Our target is an ABM domain-containing protein from Flavobacteriia: MFVRIVKMSFQPEKIEEFLNNFNSKKEFIRNSPGCRLLELYRDKTNPDIFFTYSYWDTEQDLENYRSSDLFKGVWAQTKALFNAKPLAWSVDKVDSLK

We start from this antibody Fv: VH: EVQLQQSGAEIVRSGASVKLSCAASGFTDGSLFAHWVKQRPEQGLEWIGWILPSYGFTAYAPKFQGKATMTADTSSNTAYLQLSRLTSEDTAVYFCNGRTYIPGGGVQQYWGQGTTLTVSS VL: DVLMTQTPLSLPVSLGDQASISCRSSQSLLDSNGDNYLEWYLQKPGQSPKLLIYKASNRFSGVPDRFSGSGSGTDFTLKISRVEAEDLGVYYCFQRMHSNRTFGGGTKLEIK

Here is the predicted structure of the unmutated complex.
């Protein structure tokens, strides 16, 4: 299991559209094979910046999702709303305290 | 059909706080943005901000930073506008406006009936 | 802040006249996709505002086709081809291109 982090920055006028689109697709994304968690965060200082955190069983599961029609549709909609190039990371959980 | 019911008129002393409400009934799944709009006589309309109750995300007009606080209760489908340190400038009608987007690029809007706030000295 | 300037402030008409209302923005409302984030609202006496036009030219559901919006960037126009009694009230333009959303000052459409 690993974590996928995506940082996105939006045109201010597109934030409502982004949130509405994410709300409509989040359940389908979360139910993708190998997805164990999907969270959306907003930067506390810059309201245009959002993050997704998702947990995936394997890198192949993430790649299968990223090749899917679901992802292609979601990304095409979301990509048009950015005001800066998105950044993404696949990371291992090094430590976790409850 | 979605309907927005706002709380009743308020008369409140200068310096106090007030909390106005906007309850949604009918179809709602927490995806309805709640916008707040202020209308003073002969001053027109001013946008205060929006809240998305499902996430608790907000945006405020700079003029209302520190004056207005938007919150929501998803269990009751109710959005709230709290106004602090009231002055005569806050005497106005306050509208809530529910907004969502439909597939294909359309939009849906719903308006509450407005709440009259009177700030007395 | 984005200043929205409406003209005229008052527009007296006879029923059946064409009416034209102008809205000018101090900053462009045009996005990178060619959409203009300008809306038109009507507020009838004693009522809440109602959306008429979104993205400068699209009629909202249930709005009669006698209402039309046009313009791009900073200059926008709302036209009513034949004014009816139900069209009387105050018209507002509203921009949502920029984080601080702002209304125009309003145009009162009234009978001569």
């Amino acid at each position: 299991m690993f974590v996928r982090i995506v940082k996105m920055s939006f045109q201010p006028e597109k934030i409502e559209e982004f949130l509405n689109n994410f709300n409509s697709k989040k359940e389908f994304i979360r139910n993708s094979p190998g997805c164990r968690l999907l969270e959306l965060y907003r930067d506390k200082t810059n309201p245009d910046i959002f993050f997704t955190y998702s947990y995936w069983d394997t890198e192949q599961d993430l790649e299968n999702y990223r090749s899917s029609d679901l992802f292609k549709g979601v990304w095409a909609q979301t990509k048009a709303l950015f005001n800066a190039k998105p950044l993404a990371w696949s990371v291992d959980k090094v430590d976790s305290l409850k | 059909e979605v309907q927005l019911q706002q709380s009743g008129a308020e008369i409140v002393r200068s310096g106090a706080s007030v909390k106005l409400s906007c309850a949604a009934s009918g179809f709602t799944d927490g995806s309805l943005f709640a916008h707040w709009v202020k209308q003073r006589p002969e001053q027109g309309l001013e946008w205060i901000g929006w809240i998305l109750p499902s996430y608790g995300f907000t945006a405020y007009a700079p003029k209302f930073q520190g004056k207005a606080t938007m919150t929501a209760d998803t269990s009751s489908n109710t959005a709230y506008l709290q106004l602090s340190r009231l002055t005569s400038e806050d005497t106005a009608v306050y509208f809530c406006n529910g907004r969502t987007y439909i597939p294909g690029g359309g939009v849906q809007q719903y308006w509450g009936q407005g709440t009259t706030l009177t700030v007395s000295s | 802040d984005v200043l929205m300037t409406q003209t005229p402030l008052s527009l007296p008409v006879s029923l059946g006249d064409q009416a034209s209302i102008s809205c000018r923005s101090s900053q462009s409302l045009l996005d990178s996709n060619g959409d203009n984030y300008l809306e038109w609202y009507l507020q009838k006496p004693g009522q809440s505002p109602k959306l008429l036009i979104y993205k400068a030219s699209n009629r909202f559901s249930g709005v009669p086709d006698r209402f039309s919006g046009s313009g791009s960037g900073t200059d926008f126009t709302l036209k009513i081809s034949r004014v009816e009694a139900e069209d009387l009230g105050v018209y507002y333009c509203f921009q949502r291109m920029h984080s601080n959303r702002t209304f125009g000052g309003g145009t009162k459409l009234e009978i001569k």

The site is mostly helical. Target Glu16 forms salt bridges with light Arg96 and light Arg101, and a hydrogen bond with heavy His35. Hydrophobic heavy-chain residues surround target Leu19, beside the polar target residues Asn20 and Asn23, while the light chain covers target Glu13 and Lys14.

Numbering is sequential along each chain. Antibody residues are always labelled heavy or light, and all others belong to the target. Every structure and every effect on binding here is computed, not measured.

## Mutant 1

We begin with asparagine in place of heavy Ser31, which is predicted to strengthen binding. In this CDR-H1 position, serine only grazes Asn20 and Asn23. Asparagine rests against both and hydrogen-bonds to Asn23, Ser24 and the Asn20 backbone, while the heavy Gly30 backbone gains a bond to Asn23. The longer amide probably reaches partners that serine cannot. We keep it.

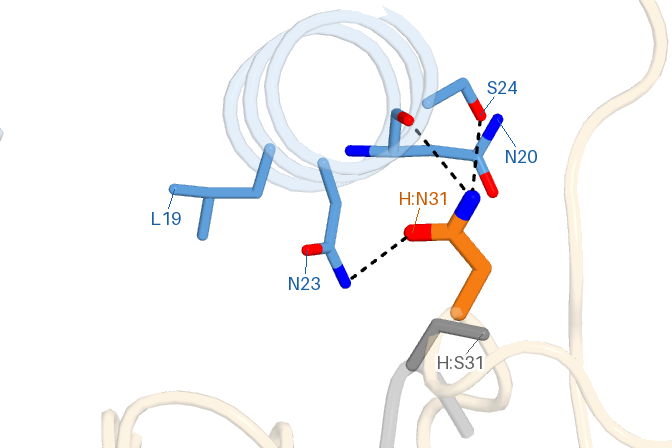
Asparagine (orange) in place of heavy Ser31 (gray), with target Asn20, Asn23 and Ser24 (blue). Here and below, any dashes link polar atoms that lie close in one sampled model; the description keeps to bonds found in a majority of the models.

## Mutant 2

Next come phenylalanine in place of heavy Leu52 and lysine in place of light Ser32, for a predicted gain. The CDR-H2 ring keeps the Leu19 contact and adds Asn23, and the CDR-L1 lysine lies against Gln11, which serine hardly reaches. Added packing may outweigh the hydrogen bonds lost from heavy Asn31, heavy Ser54 and heavy Thr58. We cannot divide the credit, and both replacements carry forward.

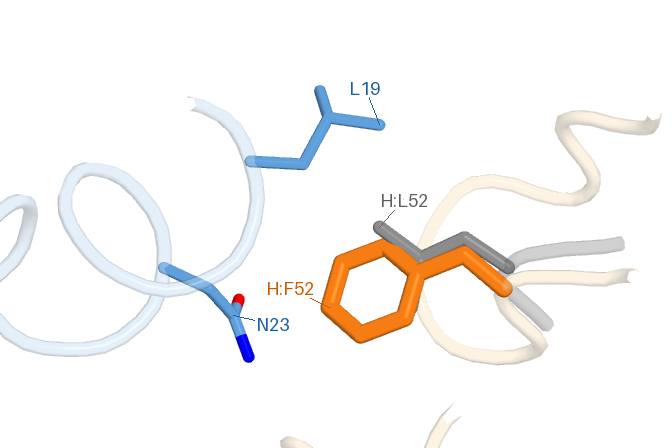
Phenylalanine in place of heavy Leu52, with target Leu19 and Asn23.

## Mutant 3

Phenylalanine in place of heavy Tyr55 is computed to be unfavorable. This CDR-H2 ring still meets Leu19 and Asn23, and adds Phe22 and Leu40. Without the hydroxyl, however, the hydrogen bonds to Asn23 disappear, and here the new packing apparently fails to compensate. Tyrosine stays.

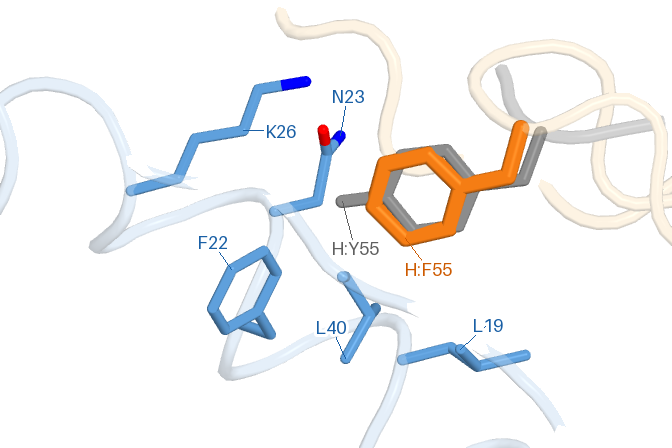
Phenylalanine in place of heavy Tyr55, with target Leu19, Phe22, Asn23 and Leu40.

## Mutant 4

Now take threonine in place of heavy Asn31, histidine in place of heavy Phe33 and proline in place of light Met97. The predicted effect is strongly negative. Threonine loses the hydrogen bonds to Asn23 and Ser24. Histidine bonds to Glu16 but gives up Leu19, while proline preserves the Glu13 contact. Either heavy-chain replacement could be responsible, and we discard all three.

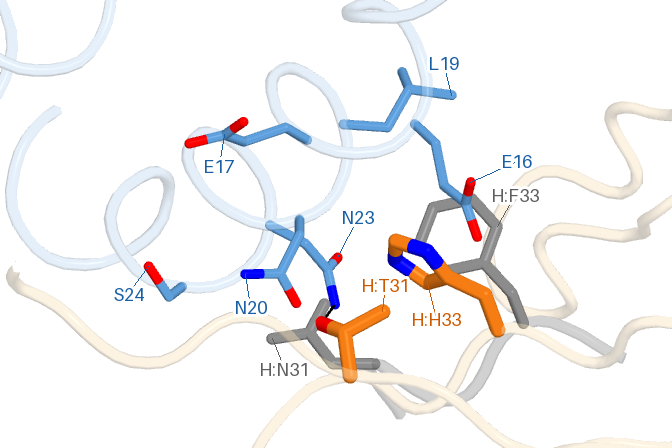
Histidine in place of heavy Phe33 and threonine in place of heavy Asn31, with target Glu16, Leu19, Asn23 and Ser24.

## Mutant 5

With tryptophan in place of heavy Tyr55, leucine in place of heavy Thr58 and histidine in place of light Arg101, we get a large predicted loss. The complex cannot be modelled reliably, so there are no new contacts to interpret. Disrupting the arginine's salt bridge to Glu16 or the tyrosine's bonds to Asn23 might explain it.

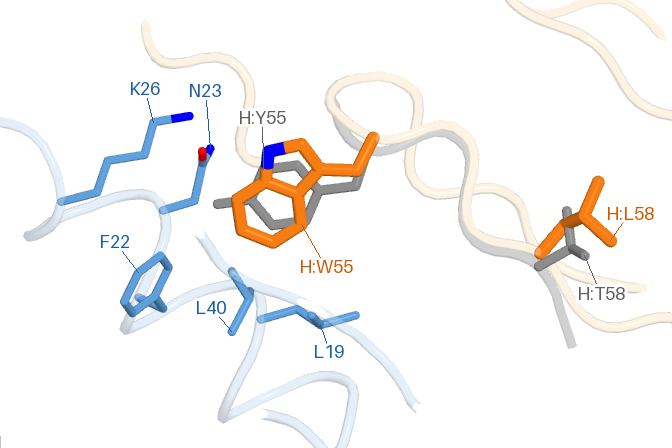
Tryptophan in place of heavy Tyr55 and leucine in place of heavy Thr58, with target Leu19, Phe22 and Asn23.

## Mutant 6

Leucine in place of light Met97 leaves predicted binding about the same. Both side chains lie against Glu13 from CDR-L3, suggesting that similar bulk does the same job. We retain methionine.

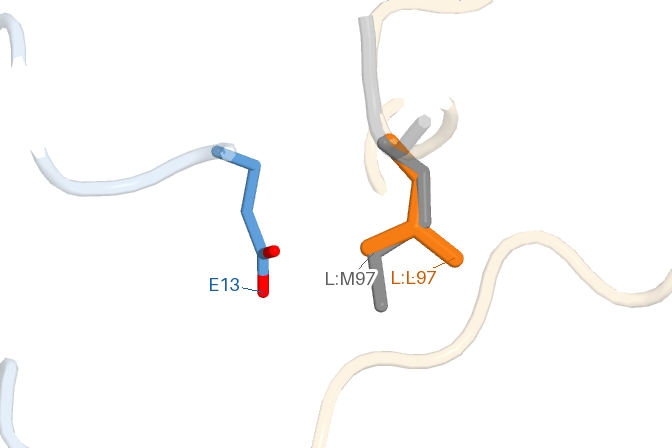
Leucine in place of light Met97, with target Glu13.

## Mutant 7

Glutamine in place of heavy Tyr55 is predicted to weaken binding greatly. Though polar, it does not reproduce tyrosine's hydrogen bonds to Asn23, and it only skims Leu19, Phe22 and Leu40. Heavy Thr100 also loses its bond to Asn20. This patch seems to need a broader nonpolar surface, so mutant 2 remains the best design so far.

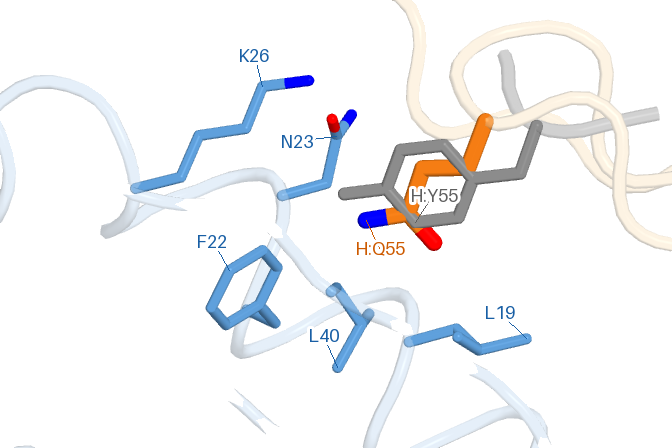
Glutamine in place of heavy Tyr55, with target Leu19, Phe22, Asn23 and Leu40.

## Mutant 8

Consider phenylalanine in place of heavy Tyr55, isoleucine in place of heavy Phe57 and asparagine in place of light Asp31. The combination is computed to be favorable and becomes the best design so far.

Phenylalanine gives up the Asn23 hydrogen bonds but spans Leu19, Phe22, Asn23 and Lys26. Isoleucine maintains contact with Leu19, Arg42 and Phe50. Asparagine sacrifices a salt bridge to Lys14, but replaces a negative charge near Glu13 with a hydrogen bond to it. Light Tyr37 now bonds to Lys14, and the heavy Thr58 backbone to Arg42.

Remember that this phenylalanine alone is a predicted loss. Its companions evidently matter, perhaps through relief of charge repulsion, though neither is tested separately.

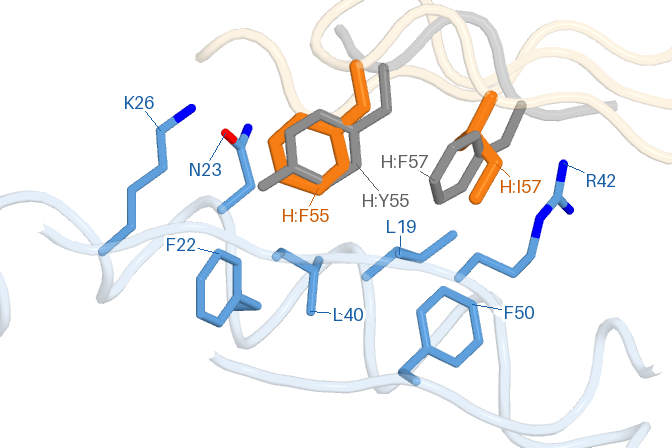
Phenylalanine in place of heavy Tyr55 and isoleucine in place of heavy Phe57, with target Leu19, Phe22, Arg42 and Phe50.

## Mutant 9

Glutamine in place of both heavy Thr58 and light Asn31, with tyrosine in place of light Met97, gives a predicted loss. The glutamines preserve the bonds to Arg42 and Glu13 and add one to Gln11. But tyrosine scarcely reaches Glu13, and light Lys32 loses its hold on Gln11 and the Phe82 backbone, which may outweigh the addition.

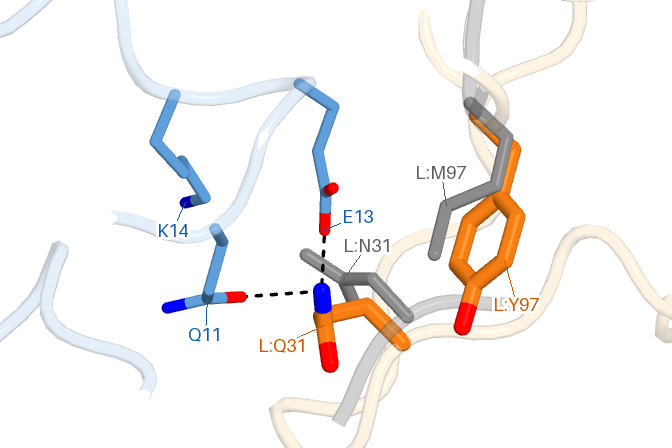
Glutamine in place of light Asn31 and tyrosine in place of light Met97, with target Gln11, Glu13 and Lys14.

## Mutant 10

For leucine in place of heavy Gln108, the predicted effect is about neutral. Neither residue makes lasting contact with the target from this CDR-H3 position, and glutamine stays.

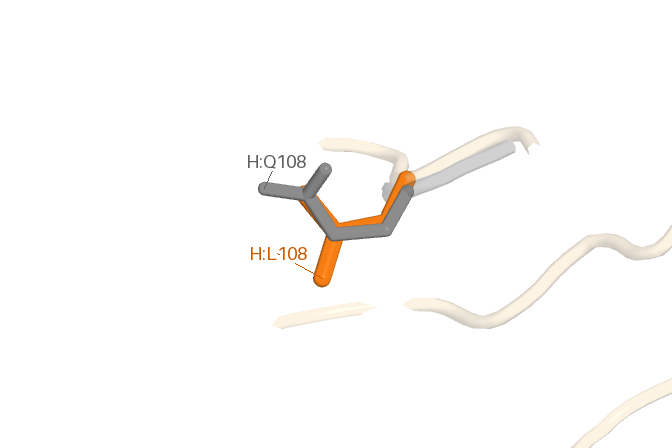
Leucine in place of heavy Gln108, with no target residue near enough to show.

## Mutant 11

Serine in place of light Asn31 brings little predicted change. It touches Glu13 without asparagine's hydrogen bond, and light Lys32 loses its bond to Phe82. Being small and uncharged may matter more here than hydrogen bonding. We keep asparagine.

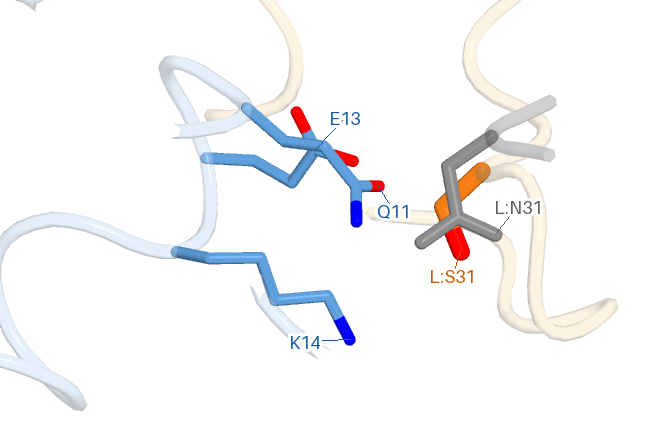
Serine in place of light Asn31, with target Gln11, Glu13 and Lys14.

## Mutant 12

Asparagine in place of both heavy His35 and heavy Phe52, plus threonine in place of heavy Phe55, is computed to be highly unfavorable. The histidine's hydrogen bond to Glu16 vanishes, and the packing of both phenylalanines shrinks to a faint touch on Leu19. These smaller polar residues probably cannot span the gap.

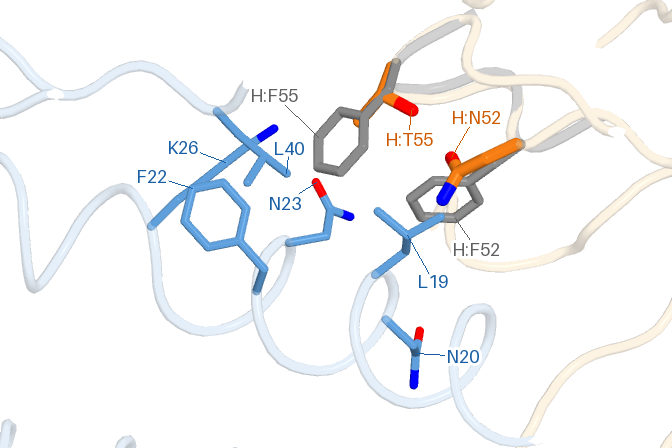
Threonine in place of heavy Phe55 and asparagine in place of heavy Phe52, with target Leu19, Phe22 and Asn23.

## Mutant 13

Here we have serine in place of heavy Asn31, threonine in place of heavy Phe33 and glutamate in place of heavy Phe55. The predicted loss is large. Serine drops the bonds to Asn23 and Ser24, and two rings leave Leu19. Glutamate does form a salt bridge with Lys26, apparently too little compensation.

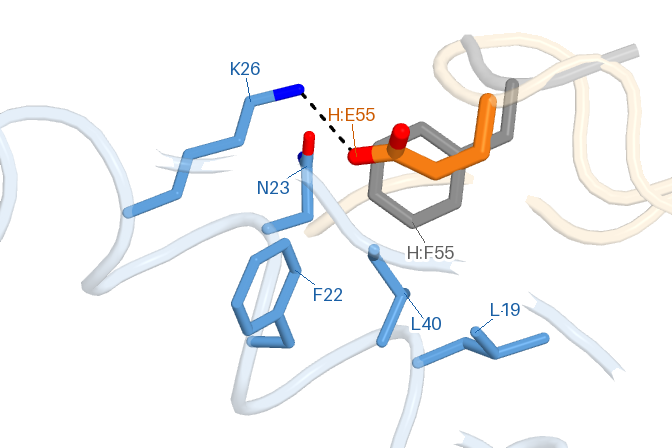
Glutamate in place of heavy Phe55, with target Leu19, Phe22, Asn23 and Lys26.

## Mutant 14

Alanine in place of heavy Ser54 is computed to be roughly neutral and is not adopted. Both residues merely brush Asn23. Although heavy Gly30 loses its backbone bond to that residue, the serine hydroxyl seems dispensable.

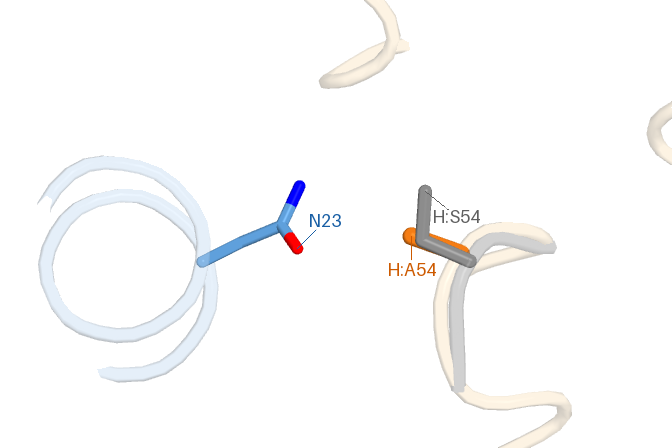
Alanine in place of heavy Ser54, with target Asn23.

## Mutant 15

Leucine in place of heavy Ser54 is predicted to weaken binding. It too only brushes Asn23 and costs the heavy Gly30 bond, but now heavy Asn31 also loses its Asn20 contact and Ser24 bond. The extra bulk may disturb the neighbouring loop.

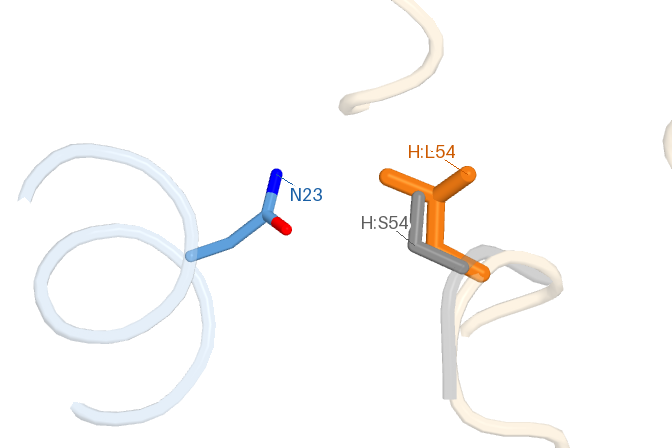
Leucine in place of heavy Ser54, with target Asn23.

## Mutant 16

With leucine in place of heavy Phe55, glutamine in place of light Asn31 and asparagine in place of light Tyr37, the predicted effect is negative. Leucine holds Leu19 and Asn23 but misses Phe22 and Lys26. The light-chain replacements lose hydrogen bonds to Glu13 and Lys14, so either chain could contribute.

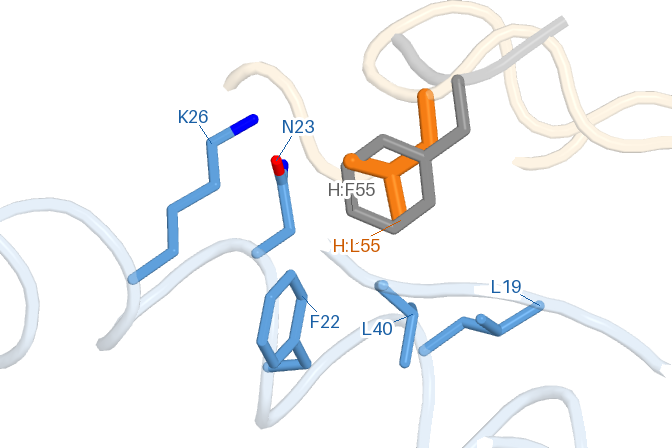
Leucine in place of heavy Phe55, with target Leu19, Phe22, Asn23 and Lys26.

## What the predictions favor

The best design overall is mutant 8, a large predicted gain over the start: VH: EVQLQQSGAEIVRSGASVKLSCAASGFTDGNLFAHWVKQRPEQGLEWIGWIFPSFGITAYAPKFQGKATMTADTSSNTAYLQLSRLTSEDTAVYFCNGRTYIPGGGVQQYWGQGTTLTVSS VL: DVLMTQTPLSLPVSLGDQASISCRSSQSLLNKNGDNYLEWYLQKPGQSPKLLIYKASNRFSGVPDRFSGSGSGTDFTLKISRVEAEDLGVYYCFQRMHSNRTFGGGTKLEIK

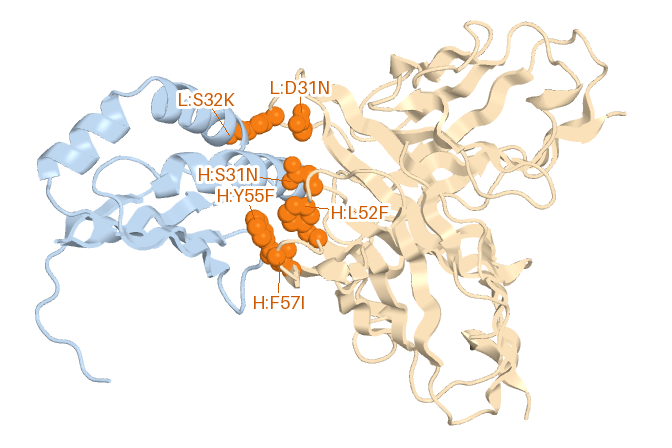
The whole complex, with the target pale blue, the antibody pale orange and side chains that differ from the start as orange spheres.

Its new residues are heavy Asn31, heavy Phe52, heavy Phe55, heavy Ile57, light Asn31 and light Lys32.

Around target Leu19, the predictions favor a largely aromatic cover of heavy Phe33, heavy Trp50, heavy Phe52 and heavy Phe55, completed by heavy Ile57. Whether tyrosine or phenylalanine suits heavy position 55 may depend on the accompanying replacements. Beside that patch, they favor asparagine at heavy position 31, bonding to Asn23 and Ser24.

Target Glu16 keeps heavy His35, light Arg96 and light Arg101 as partners, though none is tested alone. Near Glu13, the favored design has a small neutral residue at light position 31 and tyrosine at light position 37, with methionine or leucine serving at light position 97.

The predictions argue against bulk at heavy position 54, and most strongly against trading the rings around Leu19 for smaller polar or charged side chains, even when the trade offers a new hydrogen bond or salt bridge.